# An antibody Fv against bacterial GTP cyclohydrolase

## The starting interface

The target is a bacterial GTP cyclohydrolase, possibly a single domain of it, and the binder is an antibody Fv. All structures and binding outcomes here are computed predictions, not measurements.

Target: MFLIELTYIRDLAYIDSLLRAHNAFLQQHYDAGHFLFSGRKVPREGGLIVANFSSLQAAHEAIQQDPFYQYGAAEYRFIEFAPTRVHPDAQQQFEHVVNNN

Starting design: VH: DVQLQESGPSLVKPSQTLSLTCSVTGDSISIKAVSWIRKFPGNRLEYMGYVTRSGNTHYNPSLKSRISITRDTSKNQYYLDLNSVTTEDTATYYCANADGDYWGQGTLVTVSA VL: DIVLTQSPATLSVTPGNSVSLSCRASQSGLGALHWYQQKSHESPRLLIKATTTLASGIPSRFSGSGSGTDFTLSINSVETEDFGMYFCQQDHGRFQTFGGGTKLEIK

Modelled complex:
Amino acid sequence: MFLIELTYIRDLAYIDSLLRAHNAFLQQHYDAGHFLFSGRKVPREGGLIVANFSSLQAAHEAIQQDPFYQYGAAEYRFIEFAPTRVHPDAQQQFEHVVNNN
Amino acid sequence: DVQLQESGPSLVKPSQTLSLTCSVTGDSISIKAVSWIRKFPGNRLEYMGYVTRSGNTHYNPSLKSRISITRDTSKNQYYLDLNSVTTEDTATYYCANADGDYWGQGTLVTVSA
Amino acid sequence: DIVLTQSPATLSVTPGNSVSLSCRASQSGLGALHWYQQKSHESPRLLIKATTTLASGIPSRFSGSGSGTDFTLSINSVETEDFGMYFCQQDHGRFQTFGGGTKLEIK
Repeated sequence: MFLIELTYIRDLAYIDSLLRAHNAFLQQHYDAGHFLFSGRKVPREGGLIVANFSSLQAAHEAIQQDPFYQYGAAEYRFIEFAPTRVHPDAQQQFEHVVNNN
Repeated sequence: DVQLQESGPSLVKPSQTLSLTCSVTGDSISIKAVSWIRKFPGNRLEYMGYVTRSGNTHYNPSLKSRISITRDTSKNQYYLDLNSVTTEDTATYYCANADGDYWGQGTLVTVSA
Repeated sequence: DIVLTQSPATLSVTPGNSVSLSCRASQSGLGALHWYQQKSHESPRLLIKATTTLASGIPSRFSGSGSGTDFTLSINSVETEDFGMYFCQQDHGRFQTFGGGTKLEIK
């Protein structure tokens, strides 16, 4: 599992000009089962994506398809983690990525 | 409020390295990346490249073998090095933020033997 | 490479009249197009960002329009302080190009 942090390096007018294409990129990876949930930072200075990729290389390759990457609008930080716990109310949704040991 | 200011030599000899500093004052954290742009005597503007606060760089392909853009975030300074200059590098050099909201005053650099 | 062609090269206008400046890209860009003003002995000043968005502190007599390869900067009721050079810029974040400029001068 990866936590992918996006940090904007351009103003929001520039970000908004790319947003439709960025959302299409997100949808493609949601459909592929790579992205589990994502959202904007508060305040709106970037975003976070929780992603299931087999390797860091696969995560990097996917991010190269992001319009925010292609147009230099954001920088990315990747944190790999092994999920070991999930709230009981979400157990079924995440049982395929959680390892309780 | 943010201010950018270029500094460095106004005269450089051919084959030497042109080195300029962009000093950022005021709300310097709001500047996420600094670009270098130059204006040739014929009023032609050329984008040279940028560096982000984290140190990522992208350069104009025509300059890629000669250019280096760096930064020192502790000093809020951004640097341009252009190697092996010729008289064709004579221009006014500007630093600006990536969105183009803030520009330095520009510094004329003449390359002359 | 994207080439930006600005026309006309020089535009003479009497203050109070309105003008339009053209910028044509050689191919459709996926980034943003910006407009800058540069007066003699001054730094470039951002007027319009992302084709239509007025930059902070810019008078409302300036406006931008266009799409694809054809972009326009309009100045309603030109004032004496508006004379100078105008540049368009295609901004792909990593690749950026400037047009050759239009000189706006008093008639």

Binder residues are marked HC (heavy chain) or LC (light chain), and unmarked residues belong to the target. Numbering is sequential along each chain, not by an antibody scheme.

In CDR-H2, HC Thr52, HC Ser54 and HC Asn56 hydrogen bond to Glu75 on a target strand. CDR-H3 meets the loop carrying Ile9, Arg10 and Asp11, where HC Asp99 forms a salt bridge with Arg10. LC Asp91 also pairs with Arg10, and LC Lys49 with Asp11. The light-chain loops rest against the helical residues Tyr14 and Tyr71.

Each step applies swaps to the working design, the best so far, and is compared with it.

## Heavy-chain loops at Arg10 and Glu75

Step 1 combines HC T52D, S54V and D99S with LC L30G, and is predicted to weaken binding greatly. No reliable pose emerges, so explanations rest on the old contacts. HC Asp52 would bring a negative charge to Glu75, HC Val54 lacks a hydroxyl to offer it, and HC Ser99 cannot form a salt bridge with Arg10. LC Gly30 also removes the side chain lying against Tyr71. The swaps are dropped.

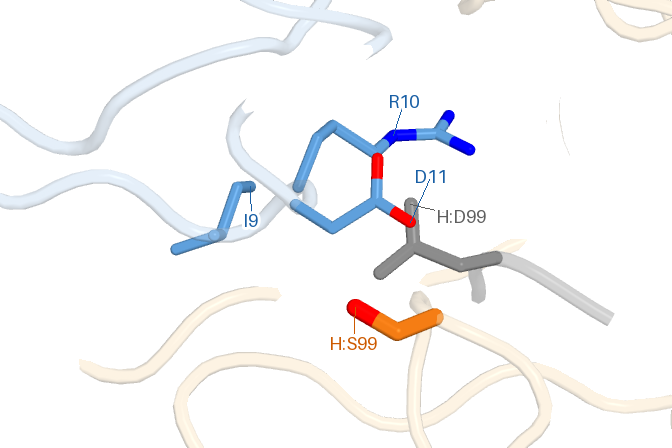
HC D99S near target Ile9, Arg10 and Asp11, with the old side chain gray, the new one orange and target residues blue. These views use one predicted model apiece and draw its polar contacts as dashes; some don't hold up in repeat predictions, and the text doesn't count them.

Step 2 tries HC K32R, T52D and D99Y with LC L30M. The predicted loss is large, again without a dependable pose. Like step 1, it places an acid by Glu75 and removes one from Arg10. Both are plausible causes, though the changes beside Ile9 and Tyr71 may contribute. The starting design stays.

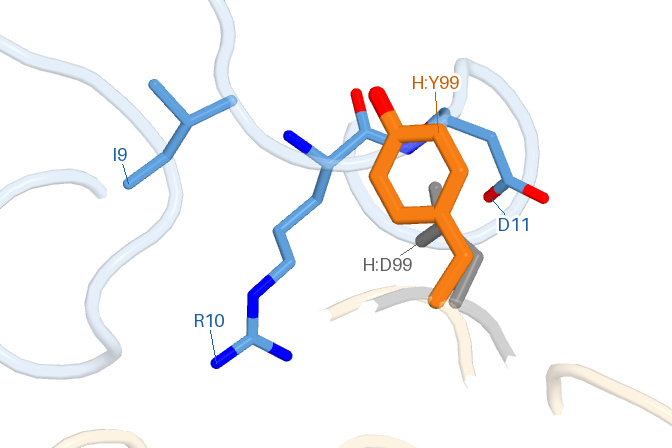
HC D99Y near target Ile9, Arg10 and Asp11.

Step 3 makes one swap, HC A98L, which is predicted to strengthen binding. The alanine in CDR-H3 holds Arg10 through a backbone hydrogen bond, whereas the leucine packs against it. Arginine has a long aliphatic stem, and covering it probably outweighs the loss of that bond and of another between LC Gly93 and Tyr14. This becomes the working design.

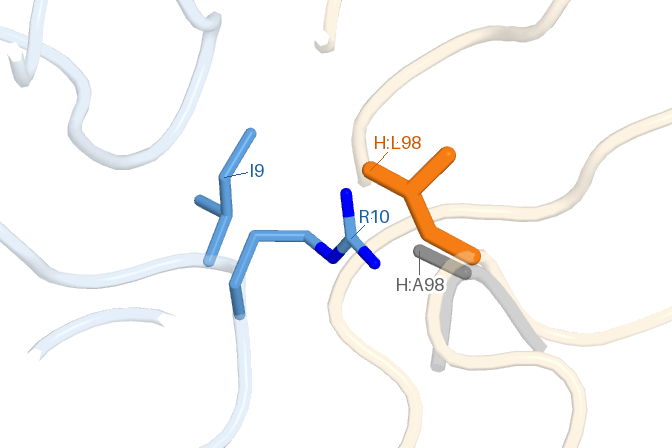
HC A98L beside target Ile9 and Arg10.

## Light-chain loops along the helices

Step 4 brings in HC V34W with LC H92D, R94F and Q96L, for a large predicted loss. LC Phe94 trades the arginine's hydrogen bond to the Tyr69 backbone for packing on Gln70, Tyr71 and Gly72, and LC Asp92 settles against Tyr71. HC Trp34 makes no stable target contact, while HC Lys32 leaves Ile9. These contacts do not clearly explain the drop, although the bulky tryptophan might disturb the Fv itself. The set is discarded.

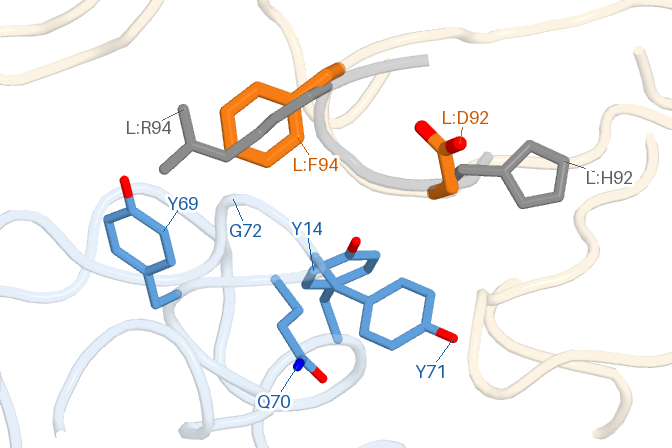
LC R94F and H92D with target Tyr14, Tyr69, Gln70, Tyr71 and Gly72.

Step 5 joins HC H58Y to LC G29T, A32P and Q96L, and the result is a predicted gain. LC Pro32 keeps the alanine's contact with Tyr14 and adds Ser17. Nearby, LC Leu30 reaches Ala21 and forms a backbone hydrogen bond to Tyr71, and HC Leu98 recovers the backbone bond to Arg10. The other three new residues make little or no target contact. Proline may steady CDR-L1 against the helix, but no swap is isolated. All four are kept.

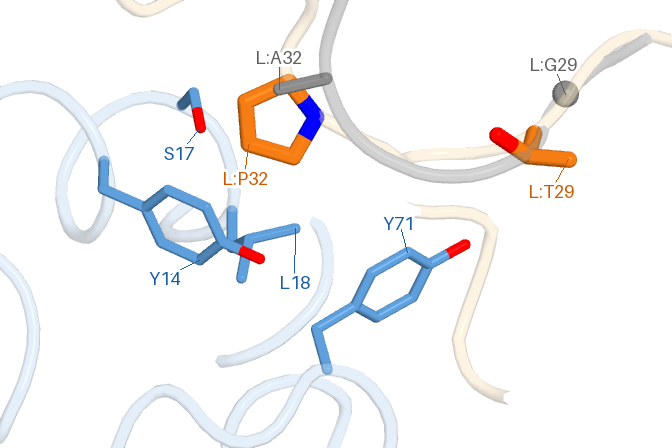
LC A32P and G29T with target Tyr14, Ser17, Leu18 and Tyr71.

## Side chains around Arg10

Step 6, HC L98D alone, is predicted to weaken binding sharply. The backbone hydrogen bond to Arg10 survives, but the packing disappears and no salt bridge replaces it. LC Thr53 also loses Ala13. Together with step 3, this suggests that the position needs nonpolar bulk more than a charge opposite to the arginine's. The leucine stays.

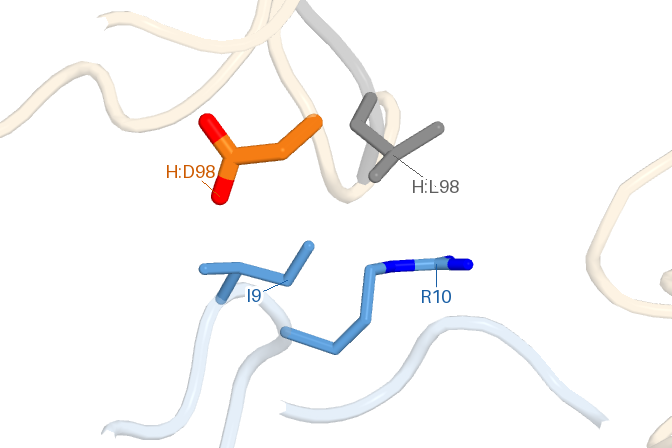
HC L98D beside target Ile9 and Arg10.

Step 7 tests HC T52R, L98P and D99Y with LC K49I. A large predicted loss follows, and the complex cannot be placed with confidence. The swaps remove the charged partners of Arg10 and Asp11, along with the leucine on Arg10 and the threonine on Glu75. An arginine near Glu75 is not enough to offset this, if it fits at all. None is kept.

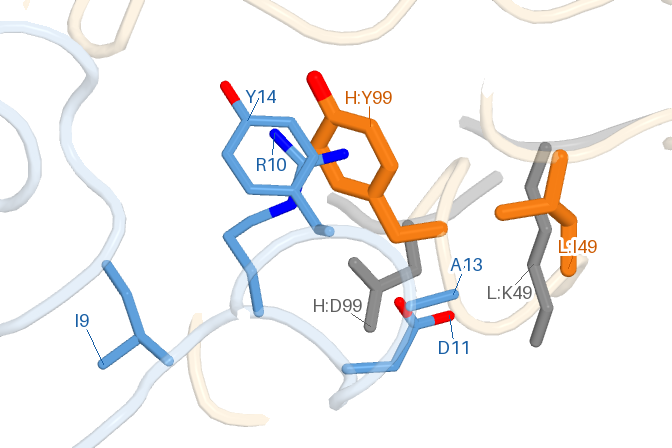
HC D99Y and LC K49I, laid onto the earlier design's pose, with target Ile9, Arg10, Asp11, Ala13 and Tyr14.

Step 8 pairs HC I31S and A33H with LC D91P and R94T, and is predicted to strengthen binding. HC His33 reaches Ile9, which the alanine does not, and HC Leu98 joins it as HC Lys32 moves off. LC Pro91 still packs on Tyr14 but gives up the aspartate's hydrogen bond to it and its salt bridge with Arg10. HC Ser31 and LC Thr94 make no lasting contact. Better cover of Ile9 may be responsible, and that salt bridge appears dispensable here. All four swaps enter the working design.

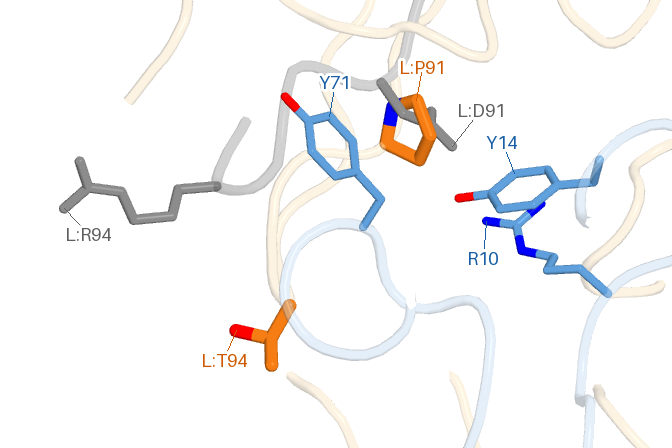
LC D91P and R94T with target Arg10, Tyr14 and Tyr71.

## The light chain near Tyr14 and Tyr71

Step 9 changes only the light chain, with LC L30F, H34D, A50I and G93L. The predicted loss is large. LC Phe30 keeps the backbone bond to Tyr71 but not the leucine's packing on Leu18 and Tyr71, and LC Asp34 loses the histidine's contact with Tyr14. LC Ile50 extends from Ala13 to Tyr14 and Ser17, and LC Leu93 engages Tyr69 and Gln70. The new contacts seem a poor exchange for the old, and the set is dropped.

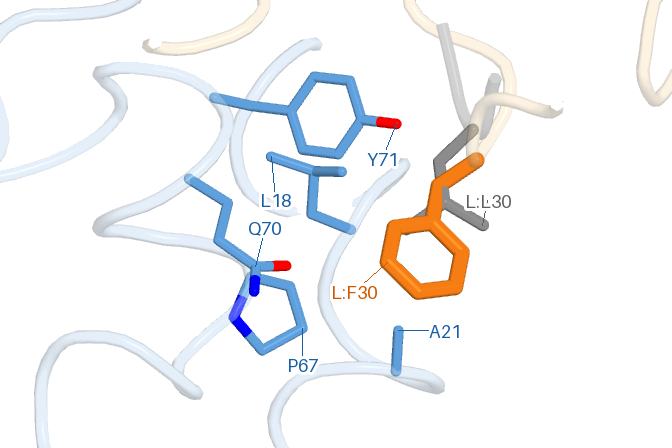
LC L30F with target Leu18, Ala21, Pro67, Gln70 and Tyr71.

In step 10, HC T52G accompanies LC G31L, K49L and T53I, and predicted binding weakens steeply. With no trustworthy pose, the cause is uncertain. The swaps delete a hydrogen bond to Glu75 and the salt bridge to Asp11, and they add bulk near Tyr71 and Ala13. The working design is unchanged.

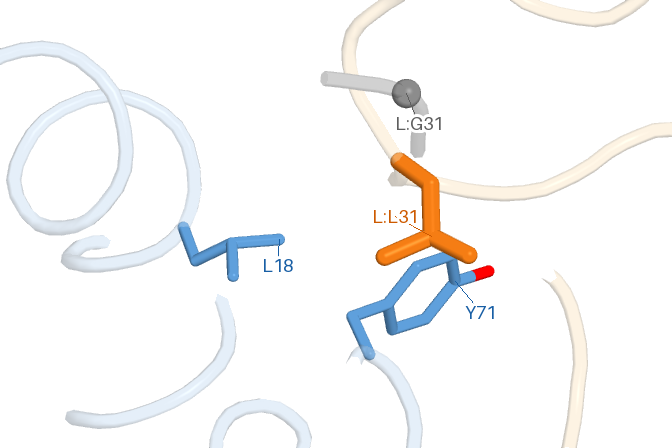
LC G31L, laid onto the earlier design's pose, with target Leu18 and Tyr71.

Step 11 makes the single swap LC G93Y and gives a predicted loss. Where the glycine only grazes Gln70 and Tyr71, the tyrosine packs on Tyr69 and forms a backbone hydrogen bond with Gln70. LC Leu30 also picks up Pro67. Added contacts do not explain a loss, but the leucine in step 9 behaves similarly, so CDR-L3 may need glycine's small size or flexibility. The glycine stays.

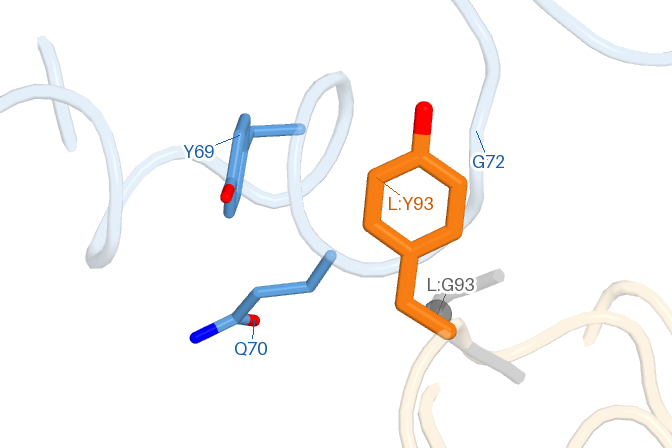
LC G93Y with target Tyr69, Gln70 and Gly72.

Step 12 tests LC H92D by itself, and predicted binding is essentially unchanged. The histidine just brushes Gln70 and Tyr71, and the aspartate makes no stable contact, while LC Thr94 gains Gly72. The position looks peripheral, which makes this swap an unlikely main cause of the loss in step 4. It is not adopted.

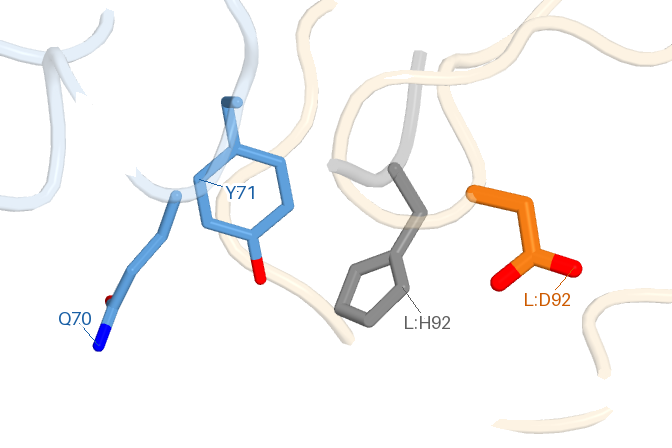
LC H92D near target Gln70 and Tyr71.

## The loop from Ile9 to Asp11

Step 13 combines HC Y50I, N56H and D99N with LC P91F, and is predicted to weaken binding greatly. HC Asn99 keeps the hydrogen bond to the Asp11 backbone but loses the packing and the Arg10 salt bridge. LC Phe91 lies against Gln70, Tyr71 and Gly72 instead of Tyr14. HC His56 still bonds to Glu75 without packing on it, and HC Ile50 loses a faint contact with Ile9. Several of these changes could matter, and all are dropped.

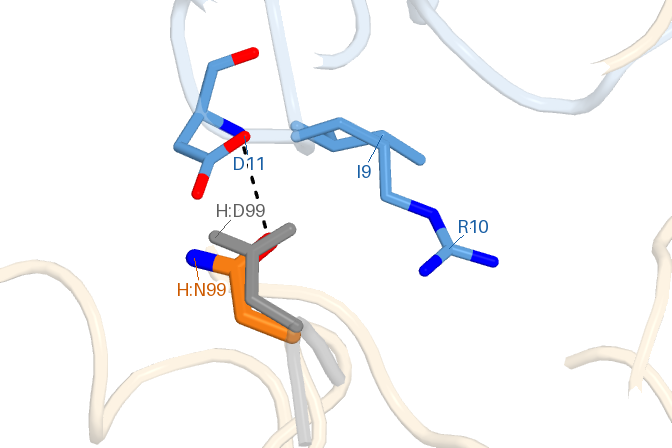
HC D99N with target Ile9, Arg10 and Asp11.

Step 14 introduces HC L98S with LC T29G, T53I and L96R. It brings a large predicted loss and no convincing pose. Serine offers little to replace the leucine's cover of Ile9 and Arg10, consistent with step 6. LC Arg96 could also repel Arg10, and the swaps near Tyr71 and Ala13 cannot be judged separately. Nothing is carried forward.

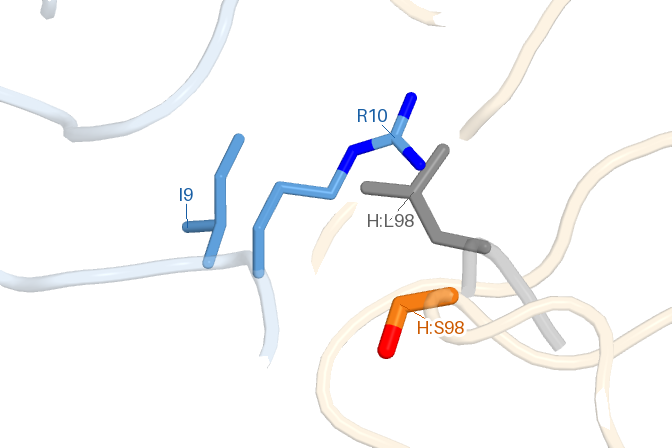
HC L98S, laid onto the earlier design's pose, with target Ile9 and Arg10.

Step 15 applies HC I29V, Y50N and D99E with LC P91H, and the predicted loss is large. HC Glu99 keeps all the aspartate's contacts, and LC His34 gains a hydrogen bond to Arg10. However, LC His91 leaves Tyr14 for Tyr71 and Gly72, much as the phenylalanine does in step 13. HC Val29 and HC Asn50 lose faint contacts with Glu45 and Ile9. Both steps replace HC Tyr50 and LC Pro91, so these are suspects alongside the longer acid. The swaps are discarded.

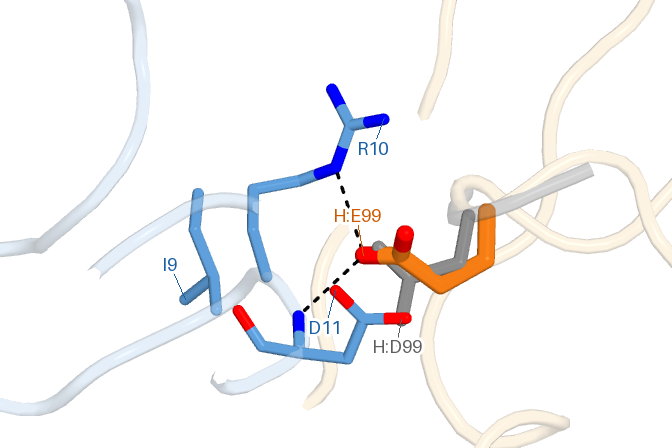
HC D99E with target Ile9, Arg10 and Asp11.

## The resulting complex

The best design is the one from step 8. It carries HC I31S, A33H, H58Y and A98L with LC G29T, A32P, D91P, R94T and Q96L, and shows a large predicted gain over the start. Its interface is modelled with confidence, and HC Tyr58 now also hydrogen bonds to Glu75.

Final design: VH: DVQLQESGPSLVKPSQTLSLTCSVTGDSISSKHVSWIRKFPGNRLEYMGYVTRSGNTYYNPSLKSRISITRDTSKNQYYLDLNSVTTEDTATYYCANLDGDYWGQGTLVTVSA VL: DIVLTQSPATLSVTPGNSVSLSCRASQSTLGPLHWYQQKSHESPRLLIKATTTLASGIPSRFSGSGSGTDFTLSINSVETEDFGMYFCQQPHGTFLTFGGGTKLEIK

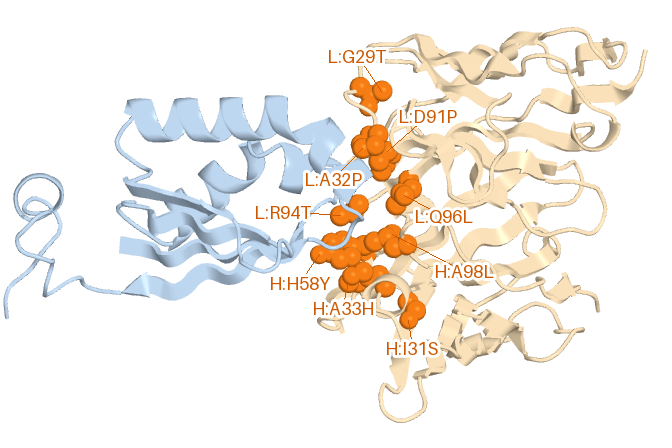
The whole final complex, with the target pale blue, the binder pale orange and side chains that differ from the start as orange spheres.

## What the target wants

The predictions favor nonpolar cover over Ile9 and the stem of Arg10. Leucine at HC 98 has the most direct support, and HC His33 adds packing on Ile9.

Around this patch, they favor keeping HC Asp99 for Arg10, LC Lys49 for Asp11, and neutral hydrogen-bond donors at HC 52, 54, 56 and 58 for Glu75. That evidence is weaker because it comes from contacts and combined swaps, and step 15 shows that keeping the Arg10 salt bridge is not sufficient.

Along the helices, the favored arrangement is LC Leu30 against Leu18 and Tyr71, with LC Pro32, LC His34 and LC Pro91 around Tyr14. LC Ala50 and LC Thr53 supply small side chains at Ala13.

The predictions argue against an acid at HC 98 and bulk at LC 93, and more tentatively against an acid facing Glu75 or an aromatic ring at LC 91. Extra CDR-L3 contacts with the stretch from Tyr69 to Gly72 bring no predicted gain in any variant tried.